# Side chains for a minibinder against a bacterial GAF domain-containing protein

An arginine stood out in the binding site of this bacterial GAF domain-containing protein: a positive charge on a strand, in a site rich in aromatic and aliphatic side chains. A ranked series of variants of a 72-residue minibinder was compared against this surface. Structures and outcomes were computed, not measured, with each effect reflecting how a predicted interface was rated.

Target sequence: MSKQAPTDPLPHIKKLAAAVRTPDQPIATFRALDAAMDAVIGHTYITVLLYHADLQEIERFYSSKLDAYPLSGRKDVPENEWTEKLLINQKCFIGYNANDIKKYFFDYELIHSLGCDAILNVPVVYDGVTIGTINLVHEEGWYEEGDTEIALTIASIAAPAFLQIAGG

Starting binder: MSFDFDGLSPEELEERAEEAREEVREEVRSAPDLSDESREALLALADSIQPDDLAPVYYSVYYMAQGMWGLI

Modelled complex:
């Protein structure tokens, strides 16, 4: 199944922004982020990670597939083309198919077992600093370069939740 | 272990799920570098395997028992 016409993002952005104003943070924001990303772009599942730039560590704080992607403590970040693009250059990364995923994700069999062969990684950036990632995963060919601008926009609205976890 | 479940009865599907649970339990029990807390958590996750999500949970526990945590 492939994408058809673009979804108007504004109603979904409004819902996310409204959720940012409610109590029970950060989970209220992450649930609304999940819903907004799915409605505007689409995903089979989504994960949200905090990035500790000074320590070069990541940790998962939200997962829509907790059985396969449980929440985690801090793990070291590798140094490769993927981390350079995503974390340092602050650009979205797209894996278009299983071969793209296999290049960078040792757990590609897990990803494939969930019916997924494409990935969109979105950096969350505040004050010039990467503070986290949002990872959308779906069927082969689902993500395209045209998704990246709106993904970055949605990610930025969720930044307060990342700053809360980081102590800011 | 086979993840091909076509034509299996509900009872046969549950038997396959229990085989997968025990296979990953053995990986967790035999893993040399897990803390007691991590081992307990991974065993609980293995116990959660159901026929409809067997393969993804199996792989997740299998990788984590080996200290291999994903990037997403």
């Amino acid at each position: 199944m492939s994408k058809q016409a673009p979804t108007d993002p504004l109603p979904h952005i409004k819902k996310l922004a409204a959720a940012v104003r409610t109590p029970d943070q950060p989970i209220a924001t992450f649930r609304a982020l999940d819903a907004a990303m799915d409605a505007v772009i689409g995903h089979t599942y989504i994960t949200v990670l905090l990035y500790h730039a000074d320590l070069q560590e990541i940790e998962r704080f939200y997962s829509s597939k907790l059985d396969a992607y449980p929440l985690s403590g801090r793990k070291d970040v590798p140094e490769n083309e993927w981390t350079e693009k995503l974390l340092i250059n602050q650009k979205c990364f797209i894996g278009y198919n299983a071969n793209d995923i296999k290049k960078y994700f040792f757990d590609y069999e897990l990803i494939h077992s969930l019916g997924c062969d494409a990935i969109l990684n979105v950096p969350v950036v505040y004050d010039g600093v990467t503070i986290g990632t949002i990872n959308l995963v779906h069927e082969e060919g689902w993500y395209e370069e045209g998704d990246t601008e709106i993904a970055l926009t949605i990610a930025s609205i969720a930044a307060p939740a990342f700053l809360q976890i980081a102590g800011g | 272990m086979s993840f091909d479940f076509d034509g299996l009865s509900p009872e046969e599907l549950e038997e396959r799920a229990e085989e997968a649970r025990e296979e990953v339990r053995e990986e967790v029990r035999s893993a040399p570098d897990l803390s007691d807390e991590s081992r307990e958590a991974l065993l609980a996750l293995a116990d959660s395997i159901q026929p409809d999500d067997l393969a993804p949970v199996y792989y997740s526990v299998y990788y984590m028992a080996q200290g291999m945590w994903g990037l997403i």

Each trial made one replacement in the baseline, meaning the best design up to that point.

## The C-terminal loop and helix 3

Trial 1 made G70P in the binder's C-terminal loop, where the glycine only grazed that arginine, target R60, along with F106 and D107. Predicted affinity increased, and G70P entered the baseline. The proline lay against target Y69, F106 and D107, and its backbone hydrogen-bonded to R60, although binder L71 lost contact with target F105. Proline restricts the backbone and adds nonpolar surface, so it probably steadied the loop while filling space.

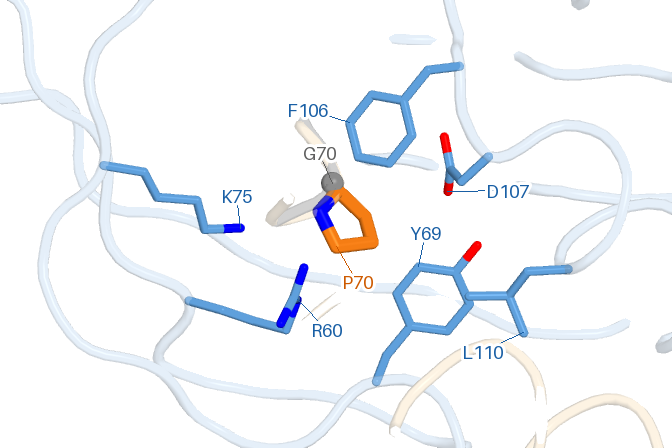
G70P near target R60, Y69, F106 and D107, with the old side chain in gray, the new one in orange and target residues in blue. The close-ups each come from a single predicted structure, whose polar contacts are dashed; the description keeps to bonds found in a majority of the models.

Trial 2 tested V57H in helix 3, where the valine rested against D67 in a target loop. The variant was predicted to bind much more weakly, so valine stayed. No reliable pose emerged to show the histidine's contacts. One possibility is that its larger, polar ring did not fit where the helix met the target.

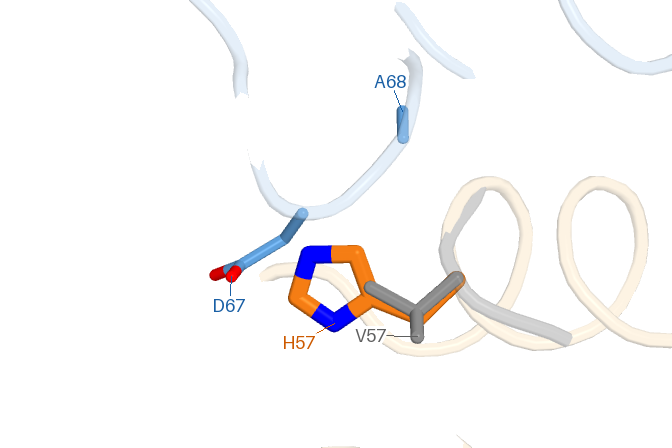
V57H beside target D67 and A68.

In trial 3, L71K replaced a loop leucine that leaned on target P78 and W82. Predicted affinity decreased sharply, and the replacement was dropped. The binder could not be placed with confidence, so the explanation is tentative: a long, positively charged side chain may have been hard to accommodate against those rings.

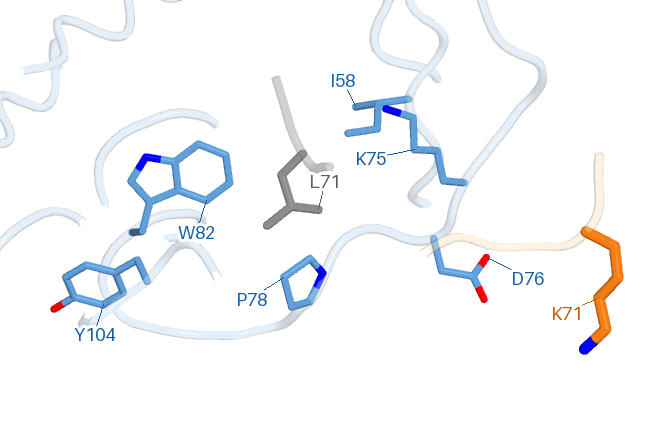
L71K laid onto the baseline's pose, with target I58, K75, P78 and W82.

Trial 4 moved to W69A, at a loop tryptophan lying against target K75. This design was predicted to bind more weakly and was set aside. Alanine still touched K75, and binder L71 and I72 picked up target F105 and I111, respectively, but binder P70 lost its hydrogen bond to target R60. The broad indole may have covered the lysine better and helped position the loop.

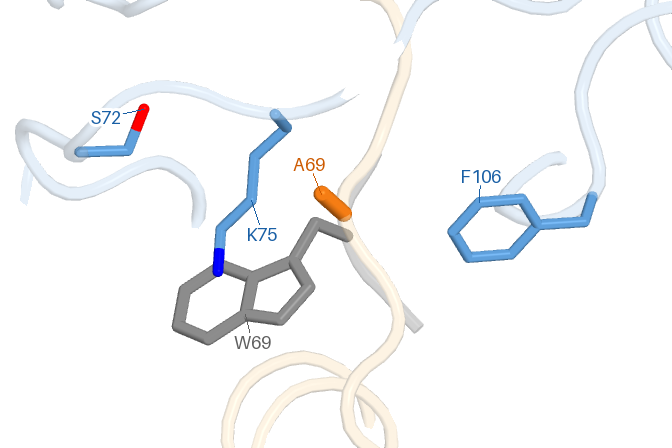
W69A with target S72, K75 and F106.

Trial 5 returned with L71F to the leucine facing target P78 and W82. Predicted affinity decreased, leaving leucine in the baseline. Phenylalanine kept both partners and also reached target F106, so the contacts alone did not explain the loss. The ring may have been too bulky or rigid to sit comfortably.

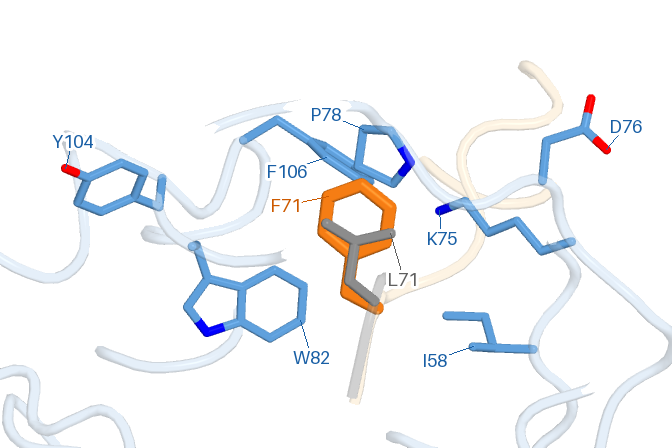
L71F among target I58, P78, W82 and F106.

Trial 6 introduced Y59R in helix 3, where tyrosine lay across E109, L110 and S113 of a target helix. The result was a large decrease in predicted affinity, and tyrosine was retained. The modelled pose was too uncertain to interpret. Arginine might look like a natural partner for E109, but a flat ring probably suited this surface better than a flexible, charged chain.

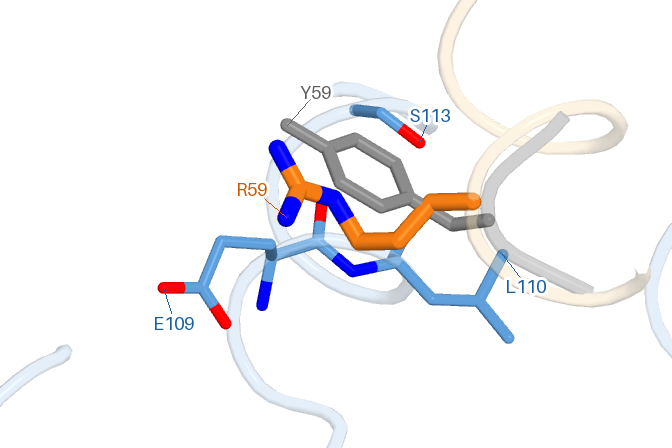
Y59R laid onto the baseline's pose, with target E109, L110 and S113.

Trial 7 made M68L at a loop methionine in contact with target F106. Predicted affinity was essentially unchanged, and methionine stayed. Leucine met the same phenylalanine, suggesting that either medium-sized nonpolar side chain could cover that ring.

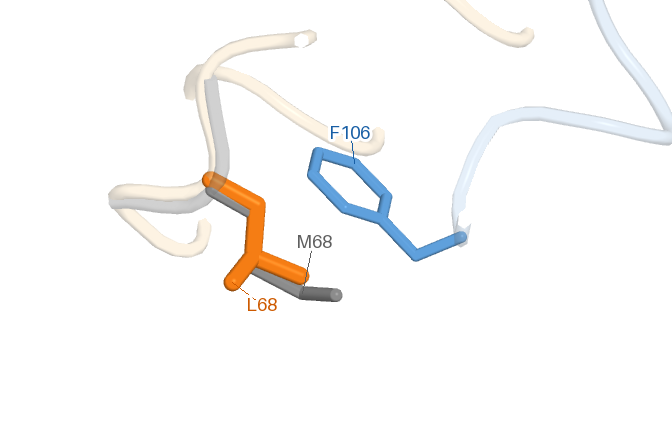
M68L next to target F106.

## Helix 2 and the C-terminal loop

Trial 8 tested L45Q in helix 2, where leucine sat against target D67. The variant was predicted to bind more tightly and became the baseline, now G70P+L45Q. Glutamine hydrogen-bonded to the backbone of D67, while binder P70 lost its contact with target F106. An amide probably suited this polar stretch because it could satisfy a backbone group, which leucine's side chain cannot do.

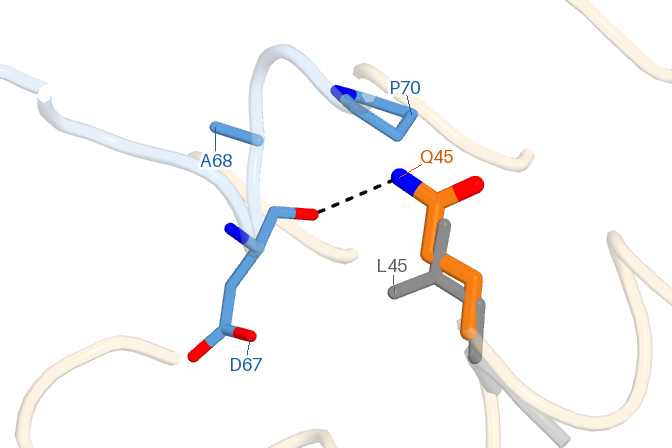
L45Q with target D67, A68 and P70.

Trial 9 placed S48Y about a turn further along helix 2, at a serine with no consistent target contact. Predicted affinity decreased steeply, so serine was kept. Tyrosine pressed against target D67, a contact that did not itself account for the loss. The large ring may have crowded the aspartate or screened its charge from water.

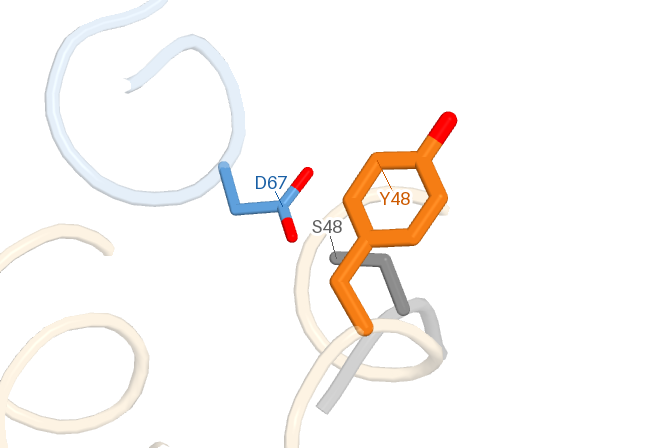
S48Y beside target D67.

Trial 10 repeated M68L on the baseline carrying Q45, with the methionine still touching target F106. The two designs were predicted to bind about equally well, and the baseline stood. Leucine again preserved the contact, supporting the idea that these side chains were interchangeable here.

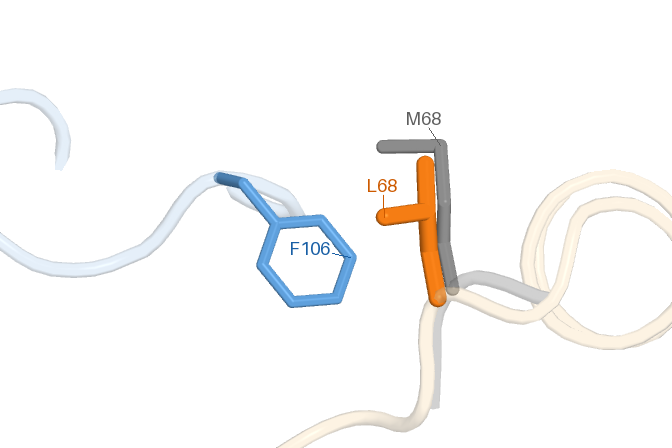
M68L and target F106.

Trial 11 applied I72A to the binder's terminal residue. The isoleucine nestled among target Y69, F105, I119 and N135, while its backbone hydrogen-bonded to target R60. The alanine variant was predicted to bind far more weakly and was discarded. It held on to the hydrogen bond and Y69 but no longer reached F105, I119 or N135. Elsewhere, binder Y63 gained a hydrogen bond to target E109. The likely cost was an underfilled pocket, for which that polar contact could not compensate.

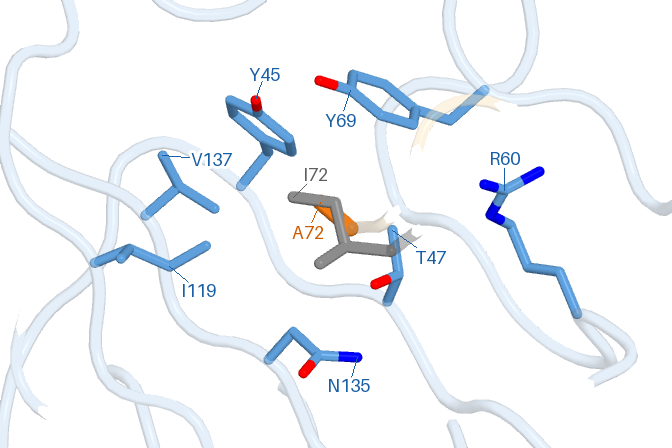
I72A among target R60, Y69, I119 and N135.

Trial 12 made S38D in helix 2, at another serine without a steady partner on the target. Predicted affinity increased, and the baseline became G70P+L45Q+S38D. The aspartate formed a salt bridge with target K75. Binder P70 lost both its hydrogen bond to target R60 and its contact with Y69, so the charge pair apparently outweighed those interactions.

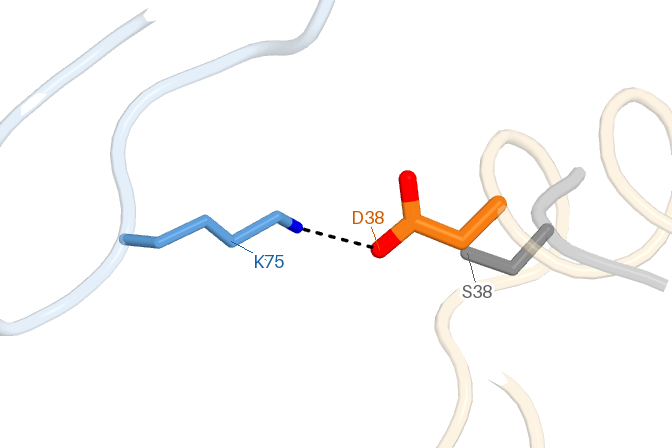
S38D with target K75.

## Helix 3 and the loop leading into it

Trial 13 tested A55S in helix 3, where alanine only brushed target S113. Predicted affinity decreased greatly, and alanine remained. Serine made the same marginal contact, and binder P70 regained its hydrogen bond to target R60, so the contacts offered no explanation. Serine favors helices less than alanine does and may have unsettled this part of the binder.

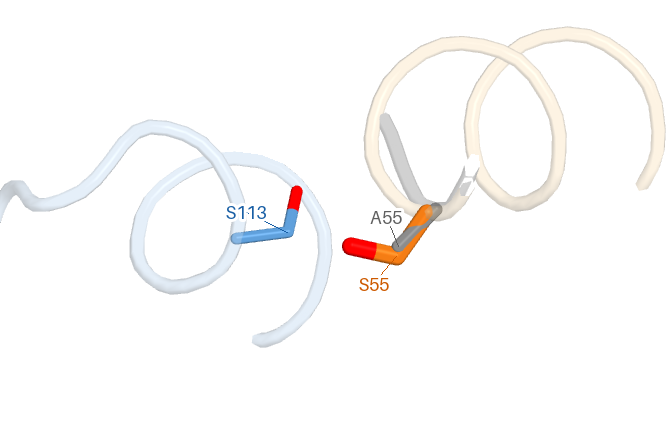
A55S near target S113.

Trial 14 brought L71N to the loop leucine resting on target P78 and W82. Predicted affinity held about level, so leucine was carried forward. Asparagine touched both residues and target I58, while binder P70 recovered its hydrogen bond to target R60 and its contacts with Y69 and F106. Asparagine is closer to leucine in shape than lysine or phenylalanine is, suggesting that fit mattered more than hydrophobicity, although those replacements were tested on an earlier baseline.

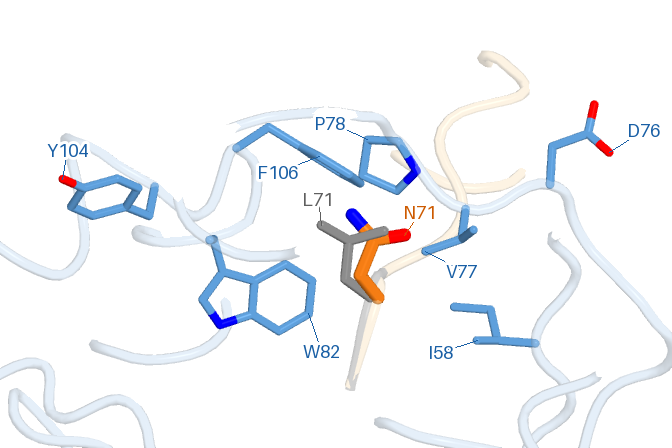
L71N among target I58, P78, W82 and F106.

Trial 15 made D53N in the loop before helix 3. The aspartate had only glancing contact with target L114, and in the starting design it had sat near the negative charge of target D67. This variant was predicted to bind more tightly, and D53N joined the baseline. Asparagine hydrogen-bonded to D67, probably turning a repulsion into an attraction with almost no change in size.

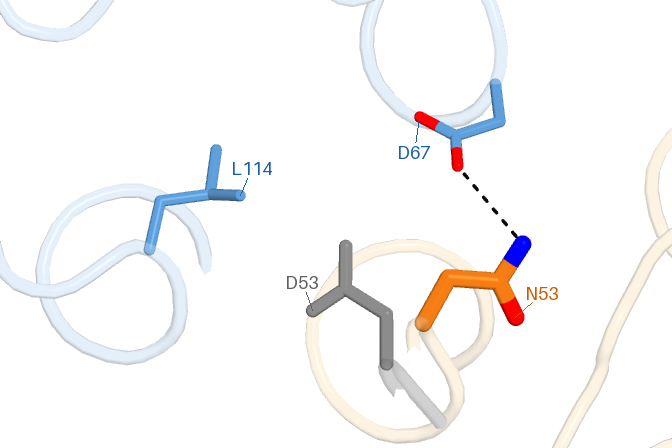
D53N with target D67 and L114.

Trial 16 tried Y59H at the helix 3 tyrosine spanning target E109, L110 and S113. There was no appreciable change in predicted affinity, and tyrosine stayed. Histidine kept E109 and L110 but not S113, and binder P70 regained its hydrogen bond to target R60. Taken with Y59R, this suggested that an aromatic ring mattered more than the tyrosine hydroxyl.

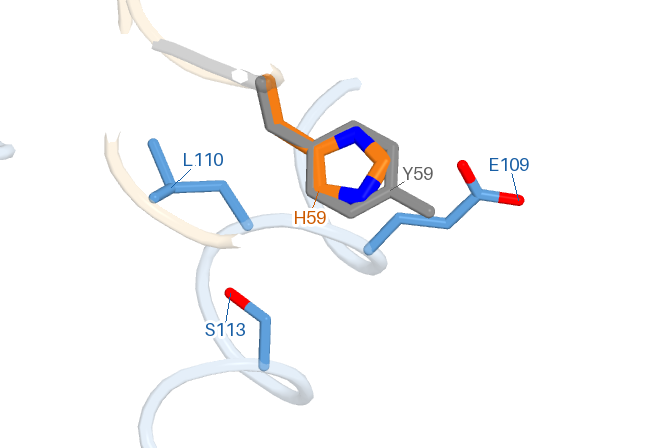
Y59H against target E109, L110 and S113.

## The interface as a whole

The best design overall was S38D+L45Q+D53N+G70P. It was predicted to bind much more tightly than the start, and its interface was modelled with confidence.

Final binder: MSFDFDGLSPEELEERAEEAREEVREEVRSAPDLSDEDREALLAQADSIQPDNLAPVYYSVYYMAQGMWPLI

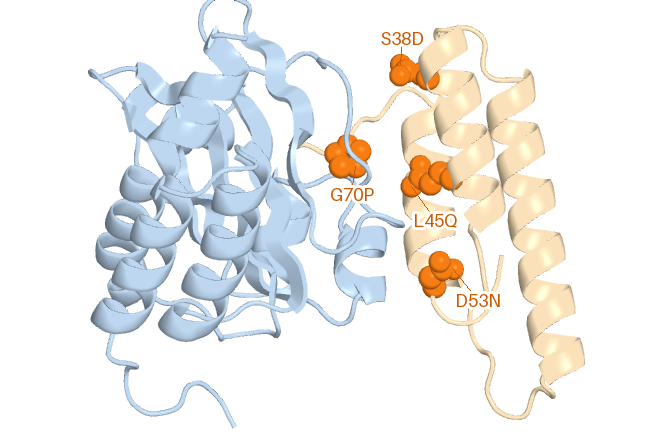
The whole final complex, with the target in pale blue, the binder in pale orange and side chains that differ from the start as orange spheres.

Against this target, the predictions favored a closely fitting C-terminal loop. Binder I72 filled the pocket lined by target Y69, I119 and N135 while offering its backbone to R60. Proline was preferred to glycine at binder position 70, even though its own hydrogen bond came and went, and tryptophan was preferred to alanine at 69. Position 68 accepted methionine or leucine, and 71 accepted leucine or asparagine. On helix 3, the predictions favored a ring at 59, valine at 57 and alanine at 55. Binder P56, S60, Y63 and M64 also contacted the target but were never varied.

Around that core, the predictions favored matched polar groups: an acid at binder position 38 for target K75, and neutral amides at 45 and 53 for target D67. They argued against a negative charge at 53, bulky rings facing D67 from 48 or 57, arginine at 59, lysine or phenylalanine at 71, serine at 55, and trimming the large side chains at 69 or 72 to alanine.